# Side-chain swaps in an antibody Fv against ribosomal protein bS16

The surface covered by this antibody Fv ran across several strands, their adjoining loops and a helix of the small ribosomal subunit protein bS16 from Lactobacillaceae. It mixed aromatic and aliphatic side chains with charged ones.

Target sequence: MAVKIRLKRMGAKKRPFYRVVIADSRSPRDGRFIETVGTYNPISQPAEIKLDEEKILSWLGNGAQPSDTVRNLLSNAGILAKYNESKSGKKPAKKATTKEASAKKPTDKNTVAEIKAYLDAQGTAYTSSAKKADLLALV

Starting design: VH: EVQLVESGAEVKKPGSSVKVSCKASGGTFSNDAISWVRQAPGQGLEWMGRIMPGLSITRYAQKFQGRVTITADESTSTAYMELSSLRSEDTAVYYCARRGDGYYDNDFAYWGQGTTVTVSS VL: QSALTQPASVSGSLGQSVTISCTGTSSNIGLIWWVSWYQQHPGKAPNLMIYDTNRASGVSNRFSGSKSGNTASLTISGLQAEDEADYYCSSYDDNFRPVFGGGTKLTVL

Folding the sequences together gives this model.
Amino acid sequence: MAVKIRLKRMGAKKRPFYRVVIADSRSPRDGRFIETVGTYNPISQPAEIKLDEEKILSWLGNGAQPSDTVRNLLSNAGILAKYNESKSGKKPAKKATTKEASAKKPTDKNTVAEIKAYLDAQGTAYTSSAKKADLLALV
Amino acid sequence: EVQLVESGAEVKKPGSSVKVSCKASGGTFSNDAISWVRQAPGQGLEWMGRIMPGLSITRYAQKFQGRVTITADESTSTAYMELSSLRSEDTAVYYCARRGDGYYDNDFAYWGQGTTVTVSS
Amino acid sequence: QSALTQPASVSGSLGQSVTISCTGTSSNIGLIWWVSWYQQHPGKAPNLMIYDTNRASGVSNRFSGSKSGNTASLTISGLQAEDEADYYCSSYDDNFRPVFGGGTKLTVL
Repeated sequence: MAVKIRLKRMGAKKRPFYRVVIADSRSPRDGRFIETVGTYNPISQPAEIKLDEEKILSWLGNGAQPSDTVRNLLSNAGILAKYNESKSGKKPAKKATTKEASAKKPTDKNTVAEIKAYLDAQGTAYTSSAKKADLLALV
Repeated sequence: EVQLVESGAEVKKPGSSVKVSCKASGGTFSNDAISWVRQAPGQGLEWMGRIMPGLSITRYAQKFQGRVTITADESTSTAYMELSSLRSEDTAVYYCARRGDGYYDNDFAYWGQGTTVTVSS
Repeated sequence: QSALTQPASVSGSLGQSVTISCTGTSSNIGLIWWVSWYQQHPGKAPNLMIYDTNRASGVSNRFSGSKSGNTASLTISGLQAEDEADYYCSSYDDNFRPVFGGGTKLTVL
């Protein structure tokens, strides 16, 4: 891949501070970069992480490859989950999801897909891996 | 050698919209963000937003969220900024700007000549 | 919400040196962000002078930028009449958006 998402160290030896940057994969680690998409302060309590999600999702969609450390940051922030859902093509068509979603409140007799369709129609967020009981709690 | 050429001056009435163009030449259009920066008479510079043309990704300053739309046409190497619901305080010079080849993304090395938009009743 | 503070005006005599300050917070300048400097003559677009510690192409070595703590400084040595202009610093806010200082009018006496 021509483009990577990686950390650029900015802080002193005993006070690490990082930028999350988009860089050409041919560039040296501390060299030229395309833009900054976040900051990471591992020393603060709790660790301070600021990520530009829209910019990161776009770069991921254009084939940017996160380093192992950045991938962990993106996973913990839920950004990789959002990216994987959009990439899988499981984004329901509004017409199909709304039409198939019951107007009635779902129960435990409904399938997970039916409960998710109801929550989608209501605009309620949930993780794609949520169990049926977790989803019913959001109804 | 990168050049940014903006559309001509405009006089607008309150409540209308204005759309300013910024044609880029002499460089790569799709790989670098085009920002819009305005300056009211006697005032400082104010960043409005940007677009990454090849990705069609936009970001707006919170002050202009909901009133500004930034677009790009790669076939003509042209970015556009449209500001709606104009008020007299929107009277300003509107610049497009592009970063240079430096290591930092706040180094606007290339600027358009500026488009004066006057909003008067 | 001016994130970057500059003096409204500074002045200096021909041939002397002046320094223009740009003060932010730790999240604007400190360790997080570098600062760029722009010169603007009346009726003209801004012109990039300094990005971090580097002079932009074609900029005289009379212009230099530095940073200490939360304050960035632009120093102009050997002042010339054409240095009379408005000067802006630029960095980022907490949401990754570019911000400009309020500007400093330099008068050459």

All structures and binding effects here were computed rather than measured, and may be mistaken. Numbering is sequential along each chain, not by an antibody scheme. Binder residues are labelled heavy or light, and unlabelled residues belong to the target. Each mutant was made from the working design, the best so far, and compared with it.

1. Swapping D to S at heavy position 101 and W to F at light position 33 left predicted binding about the same. In CDR-H3, serine kept the backbone hydrogen bond to R32 but lost the aspartate's salt bridge and packing there. In CDR-L1, the smaller ring lay against T39 instead of T36. A new backbone hydrogen bond between heavy G102 and F33 may have helped offset the losses. Neither swap was kept.

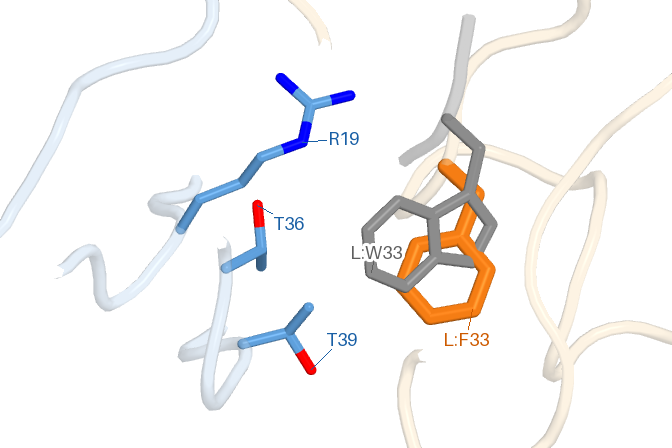
Light W33F beside R19, T36 and T39, with the old side chain gray, the new one orange and target residues blue. These views use one predicted model apiece and draw its polar contacts as dashes; some don't hold up in repeat predictions, and the text doesn't count them.

2. With M to F at heavy position 52, the mutant was expected to come out ahead of the working design. This CDR-H2 methionine had rested on W59 in the helix, whereas phenylalanine met M1 and I34. A rigid ring probably filled this nonpolar patch better. Elsewhere, heavy Y103 gained a backbone hydrogen bond to R19, and heavy D105 replaced heavy Y104 against F33. The swap was carried forward.

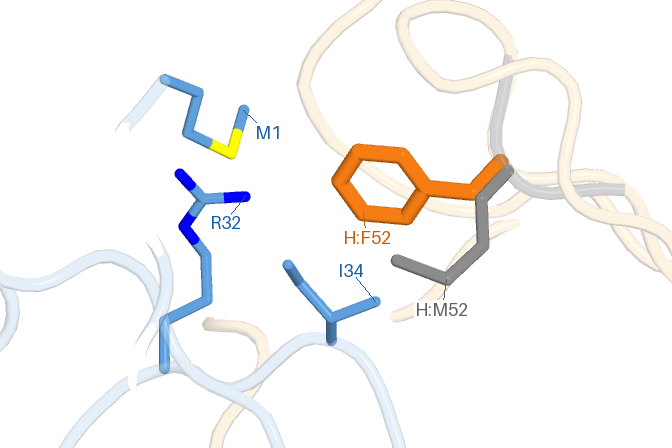
Heavy M52F near M1, R32 and I34, with the old binder laid onto the new pose.

3. For I to T at light position 32, the computed call was no real difference. Isoleucine had no lasting contact in the working design, while threonine reached T39 and neighbouring light L31 met F17. These gains may have been cancelled as heavy F52 left M1 and heavy Y103 lost its bond to R19. Isoleucine stayed.

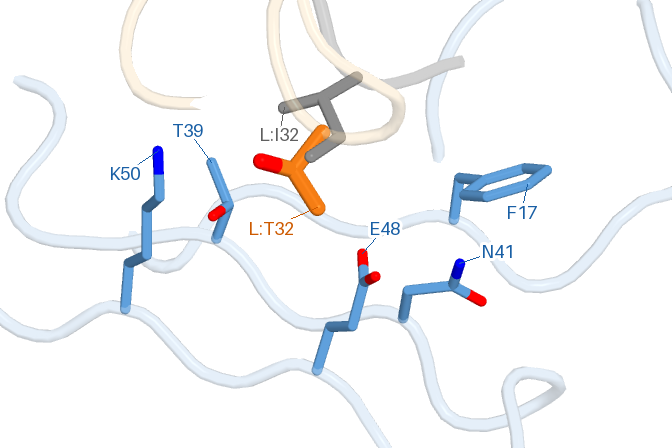
Light I32T among F17, T39, N41, E48 and K50.

4. In this binder, F to I at heavy position 52 with I to S at heavy position 57 reduced predicted binding. Heavy I52 held on to I34 but not M1, and heavy S57 traded packing against W59 for a hydrogen bond to K55. The binder also shifted on the target, and heavy R59 gained a salt bridge with D52. The new polar contacts apparently did not repay the loss of nonpolar bulk in CDR-H2, though neither swap could be blamed alone. Both were dropped.

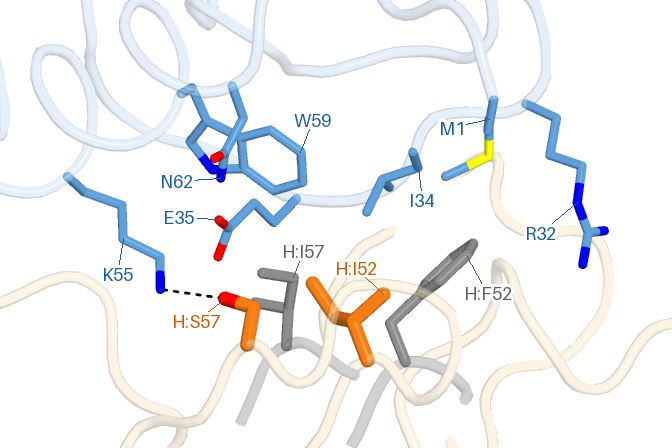
Heavy F52I and I57S with M1, I34, K55, W59 and nearby target residues.

5. A mutant with D to Y at heavy position 32 and W to Y at light position 34 was expected to fall far behind the working design. In CDR-H1, tyrosine leaned on R32, which aspartate had only grazed. Light Y34 kept the tryptophan's contact with R19 and added M10, while heavy Y103 lost its bond to R19. These contacts did not explain so large a drop, and both swaps were set aside.

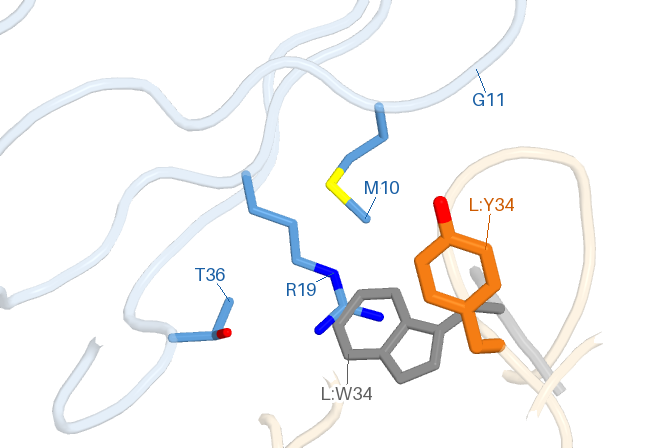
Light W34Y beside M10, G11, R19 and T36.

6. For L to Y at heavy position 55 with I to Q at light position 32, the predicted call was better. Leucine had touched only W59, but tyrosine spanned V3, I34 and W59, linking strands and helix. Nearby, heavy F52 exchanged M1 for E35 and W59, and heavy R50 lost both a salt bridge with E35 and an unfavourable approach to K55. Light Q32 merely brushed F17, so the broader aromatic packing seemed the likelier cause, although the swaps were not separated. Both entered the working design.

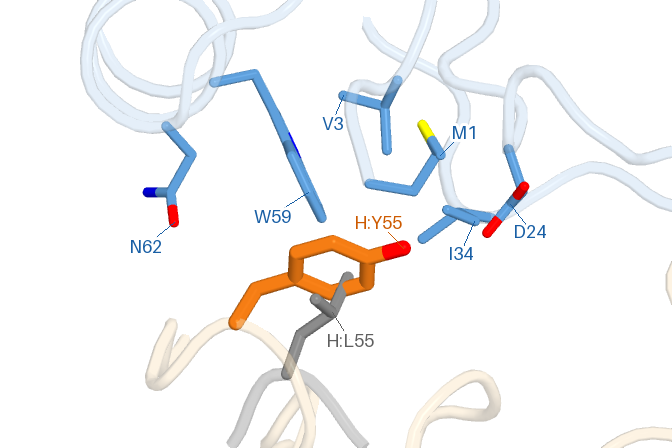
Heavy L55Y among M1, V3, D24, I34, W59 and N62.

7. Swapping D to L at heavy position 105 sharply reduced predicted binding. This CDR-H3 aspartate had formed a salt bridge with R19 and hydrogen bonds to T36, including its backbone, while lying against F33. Leucine kept F33 and reached E35, but its hydrocarbon side chain could make none of those polar bonds. The site evidently needed charge and hydrogen-bond acceptors more than extra packing. Aspartate was retained.

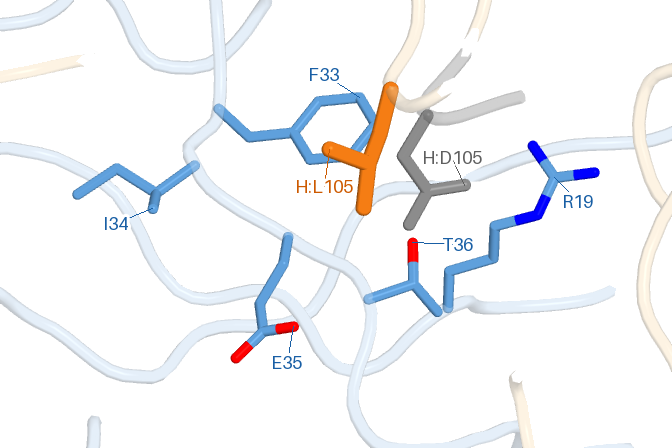
Heavy D105L with R19, F33, I34, E35 and T36.

8. With F to L at heavy position 52 and Q to Y at light position 32, the mutant was predicted to trail the working design. Leucine preserved the contacts with I34 and W59 but missed E35. In the same loop, heavy I57 left N62 and heavy R59 lost its hydrogen bond to S58. Light Y32 settled on T39 in place of glutamine's faint touch on F17. A looser CDR-H2 may have outweighed that gain, and the pair was not kept.

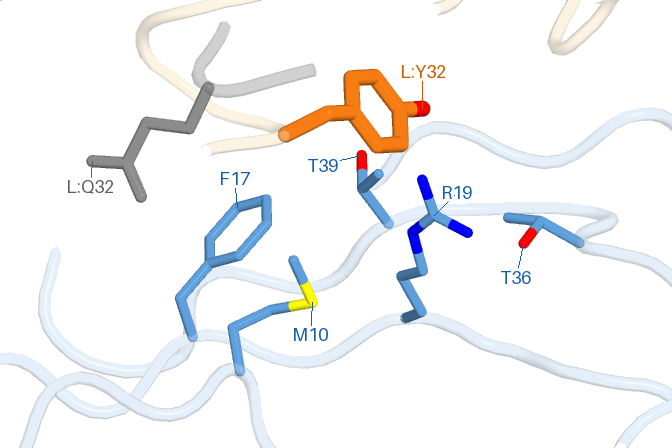
Light Q32Y near M10, F17, R19, T36 and T39.

9. For Y to Q at heavy position 55, the computed call was far worse. Glutamine still reached W59 but gave up V3 and I34, and heavy R59 lost its bond to S58. Made alone, this swap supported the importance of the tyrosine: a flexible amide seemed a poor substitute for a broad ring over nonpolar side chains. Tyrosine stayed.

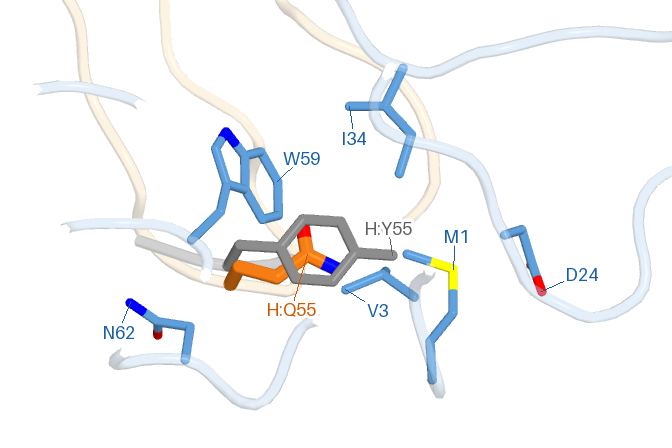
Heavy Y55Q among M1, V3, D24, I34, W59 and N62.

10. In this binder, Q to Y at light position 32 with N to I at light position 95 boosted predicted binding. Where glutamine had skimmed F17, tyrosine nestled against F17, Y18 and T39, with a hydrogen bond to E48 and a backbone hydrogen bond to R19. Light position 95, in CDR-L3, hardly reached D52 and K55 before or after. The contacts pointed to the tyrosine, yet it had sat differently in mutant 8, so its value probably depended on context, and light I95 may have contributed. Both swaps were carried forward.

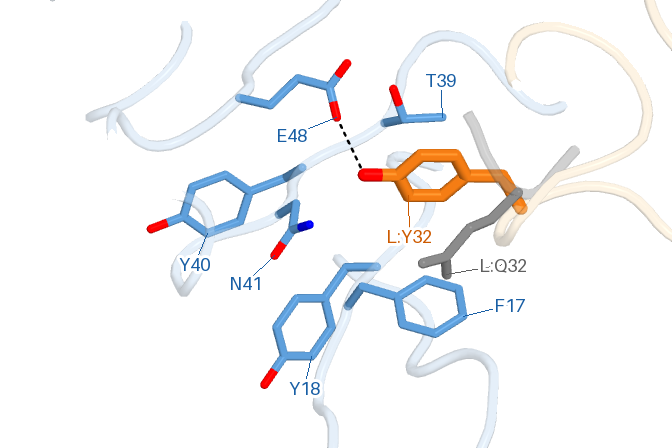
Light Q32Y with F17, Y18, T39, Y40, N41 and E48.

11. A mutant carrying F to N at heavy position 52 and D to Q at heavy position 105 was expected to come out behind the working design. Asparagine stayed on I34 and hydrogen-bonded to its backbone, but lost E35 and W59. Glutamine lay against R32 and F33 without the aspartate's salt bridge to R19 or bond to T36. Heavy Y55 also left W59. Neutral amides seemed unable to replace the ring and the charge together, and neither was adopted.

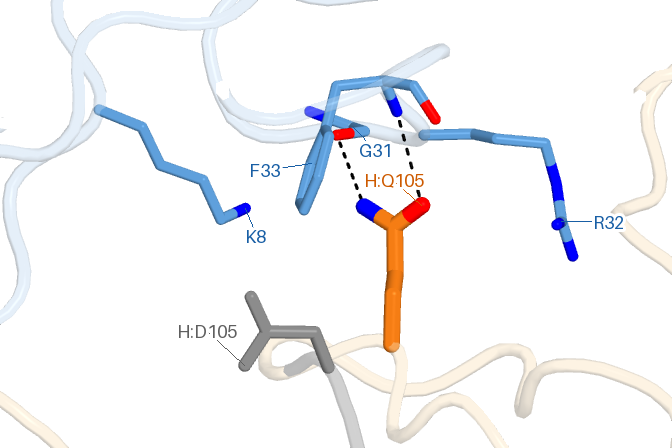
Heavy D105Q near K8, G31, R32 and F33, with the old binder laid onto the new pose.

12. For W to N at light position 33, the predicted call was worse. Tryptophan had covered R19, T36 and T39 on the strands, whereas asparagine found no stable partner. The backbone bond between heavy G102 and F33 also disappeared. Since phenylalanine had been tolerated here as part of mutant 1, a large aromatic face was plausibly what mattered. Tryptophan remained.

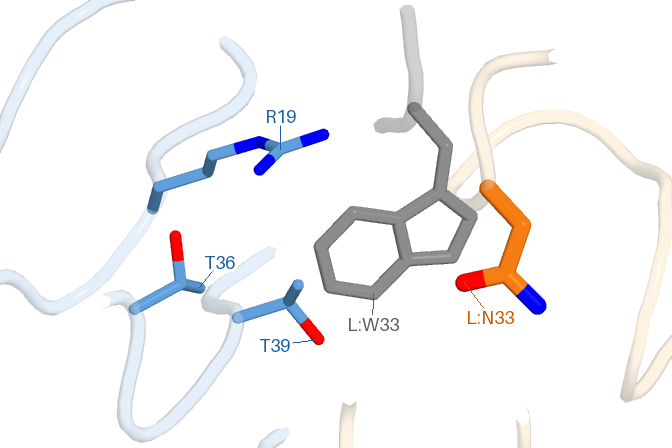
Light W33N beside R19, T36 and T39.

13. Swapping R to L at heavy position 99 and G to L at heavy position 102 lowered modelled binding. Both original residues had hydrogen-bonded to the backbone of F33, the glycine through its own backbone. Both bonds vanished, leaving heavy L99 without a consistent contact and heavy L102 just grazing R32. Leucine's side chain cannot donate a hydrogen bond, and replacing glycine may also have restricted the shape of CDR-H3. The pair was discarded.

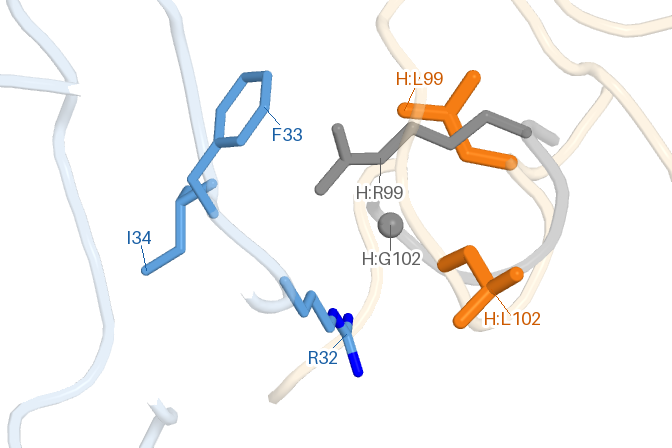
Heavy R99L and G102L with R32, F33 and I34.

14. With F to L at heavy position 52 and W to P at light position 34, the mutant was predicted to land far behind the working design. Leucine again kept I34 and W59 while losing E35. Proline held none of the tryptophan's contacts with K8, M10, R19 and F33. The binder moved, and heavy R59 lost its bonds to E35 and S58. Removing the broad indole, and perhaps distorting CDR-L1, probably added to any cost of the leucine. Neither swap was kept.

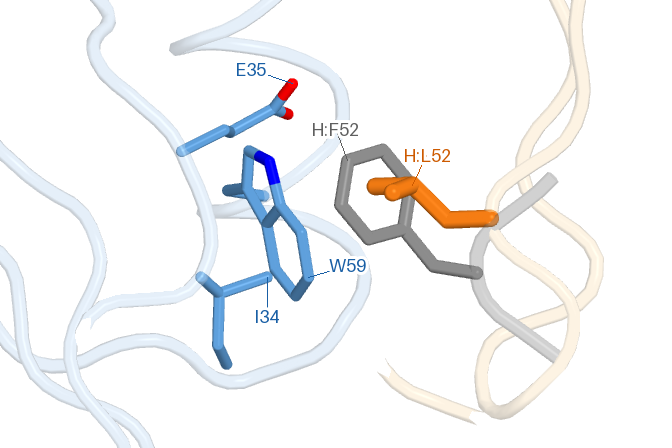
Heavy F52L beside I34, E35 and W59.

The best design overall was mutant 10, which was predicted to bind far better than the start and had a confidently modelled interface. It carried M to F at heavy position 52, L to Y at heavy position 55, I to Y (by way of Q) at light position 32, and N to I at light position 95.

Final design: VH: EVQLVESGAEVKKPGSSVKVSCKASGGTFSNDAISWVRQAPGQGLEWMGRIFPGYSITRYAQKFQGRVTITADESTSTAYMELSSLRSEDTAVYYCARRGDGYYDNDFAYWGQGTTVTVSS VL: QSALTQPASVSGSLGQSVTISCTGTSSNIGLYWWVSWYQQHPGKAPNLMIYDTNRASGVSNRFSGSKSGNTASLTISGLQAEDEADYYCSSYDDIFRPVFGGGTKLTVL

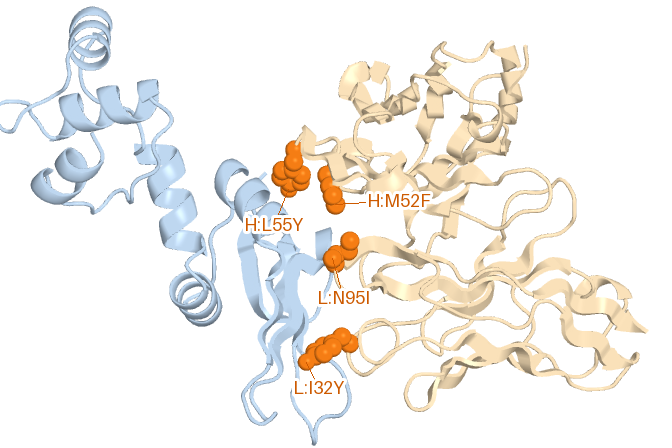
The whole final complex, with the target pale blue, the binder pale orange and side chains that differ from the start as orange spheres.

Against this target, the predictions favored aromatic side chains in CDR-H2 and CDR-L1, with specific polar bonds from CDR-H3. Heavy F52 and heavy Y55 suited the nonpolar patch around I34 and W59. On the strands, the preferred set was an aromatic at light position 33, tryptophan at light position 34, and tyrosine at light position 32, whose gain appeared only alongside heavy F52 and light I95. In CDR-H3, the predictions favored aspartate at heavy position 105 for R19 and T36, with heavy R99 and heavy G102 holding the backbone of F33. The salt bridge from heavy D101 seemed dispensable. The swaps to avoid were those that replaced the interface rings with smaller nonaromatic side chains, or put leucine where CDR-H3 relied on hydrogen bonds.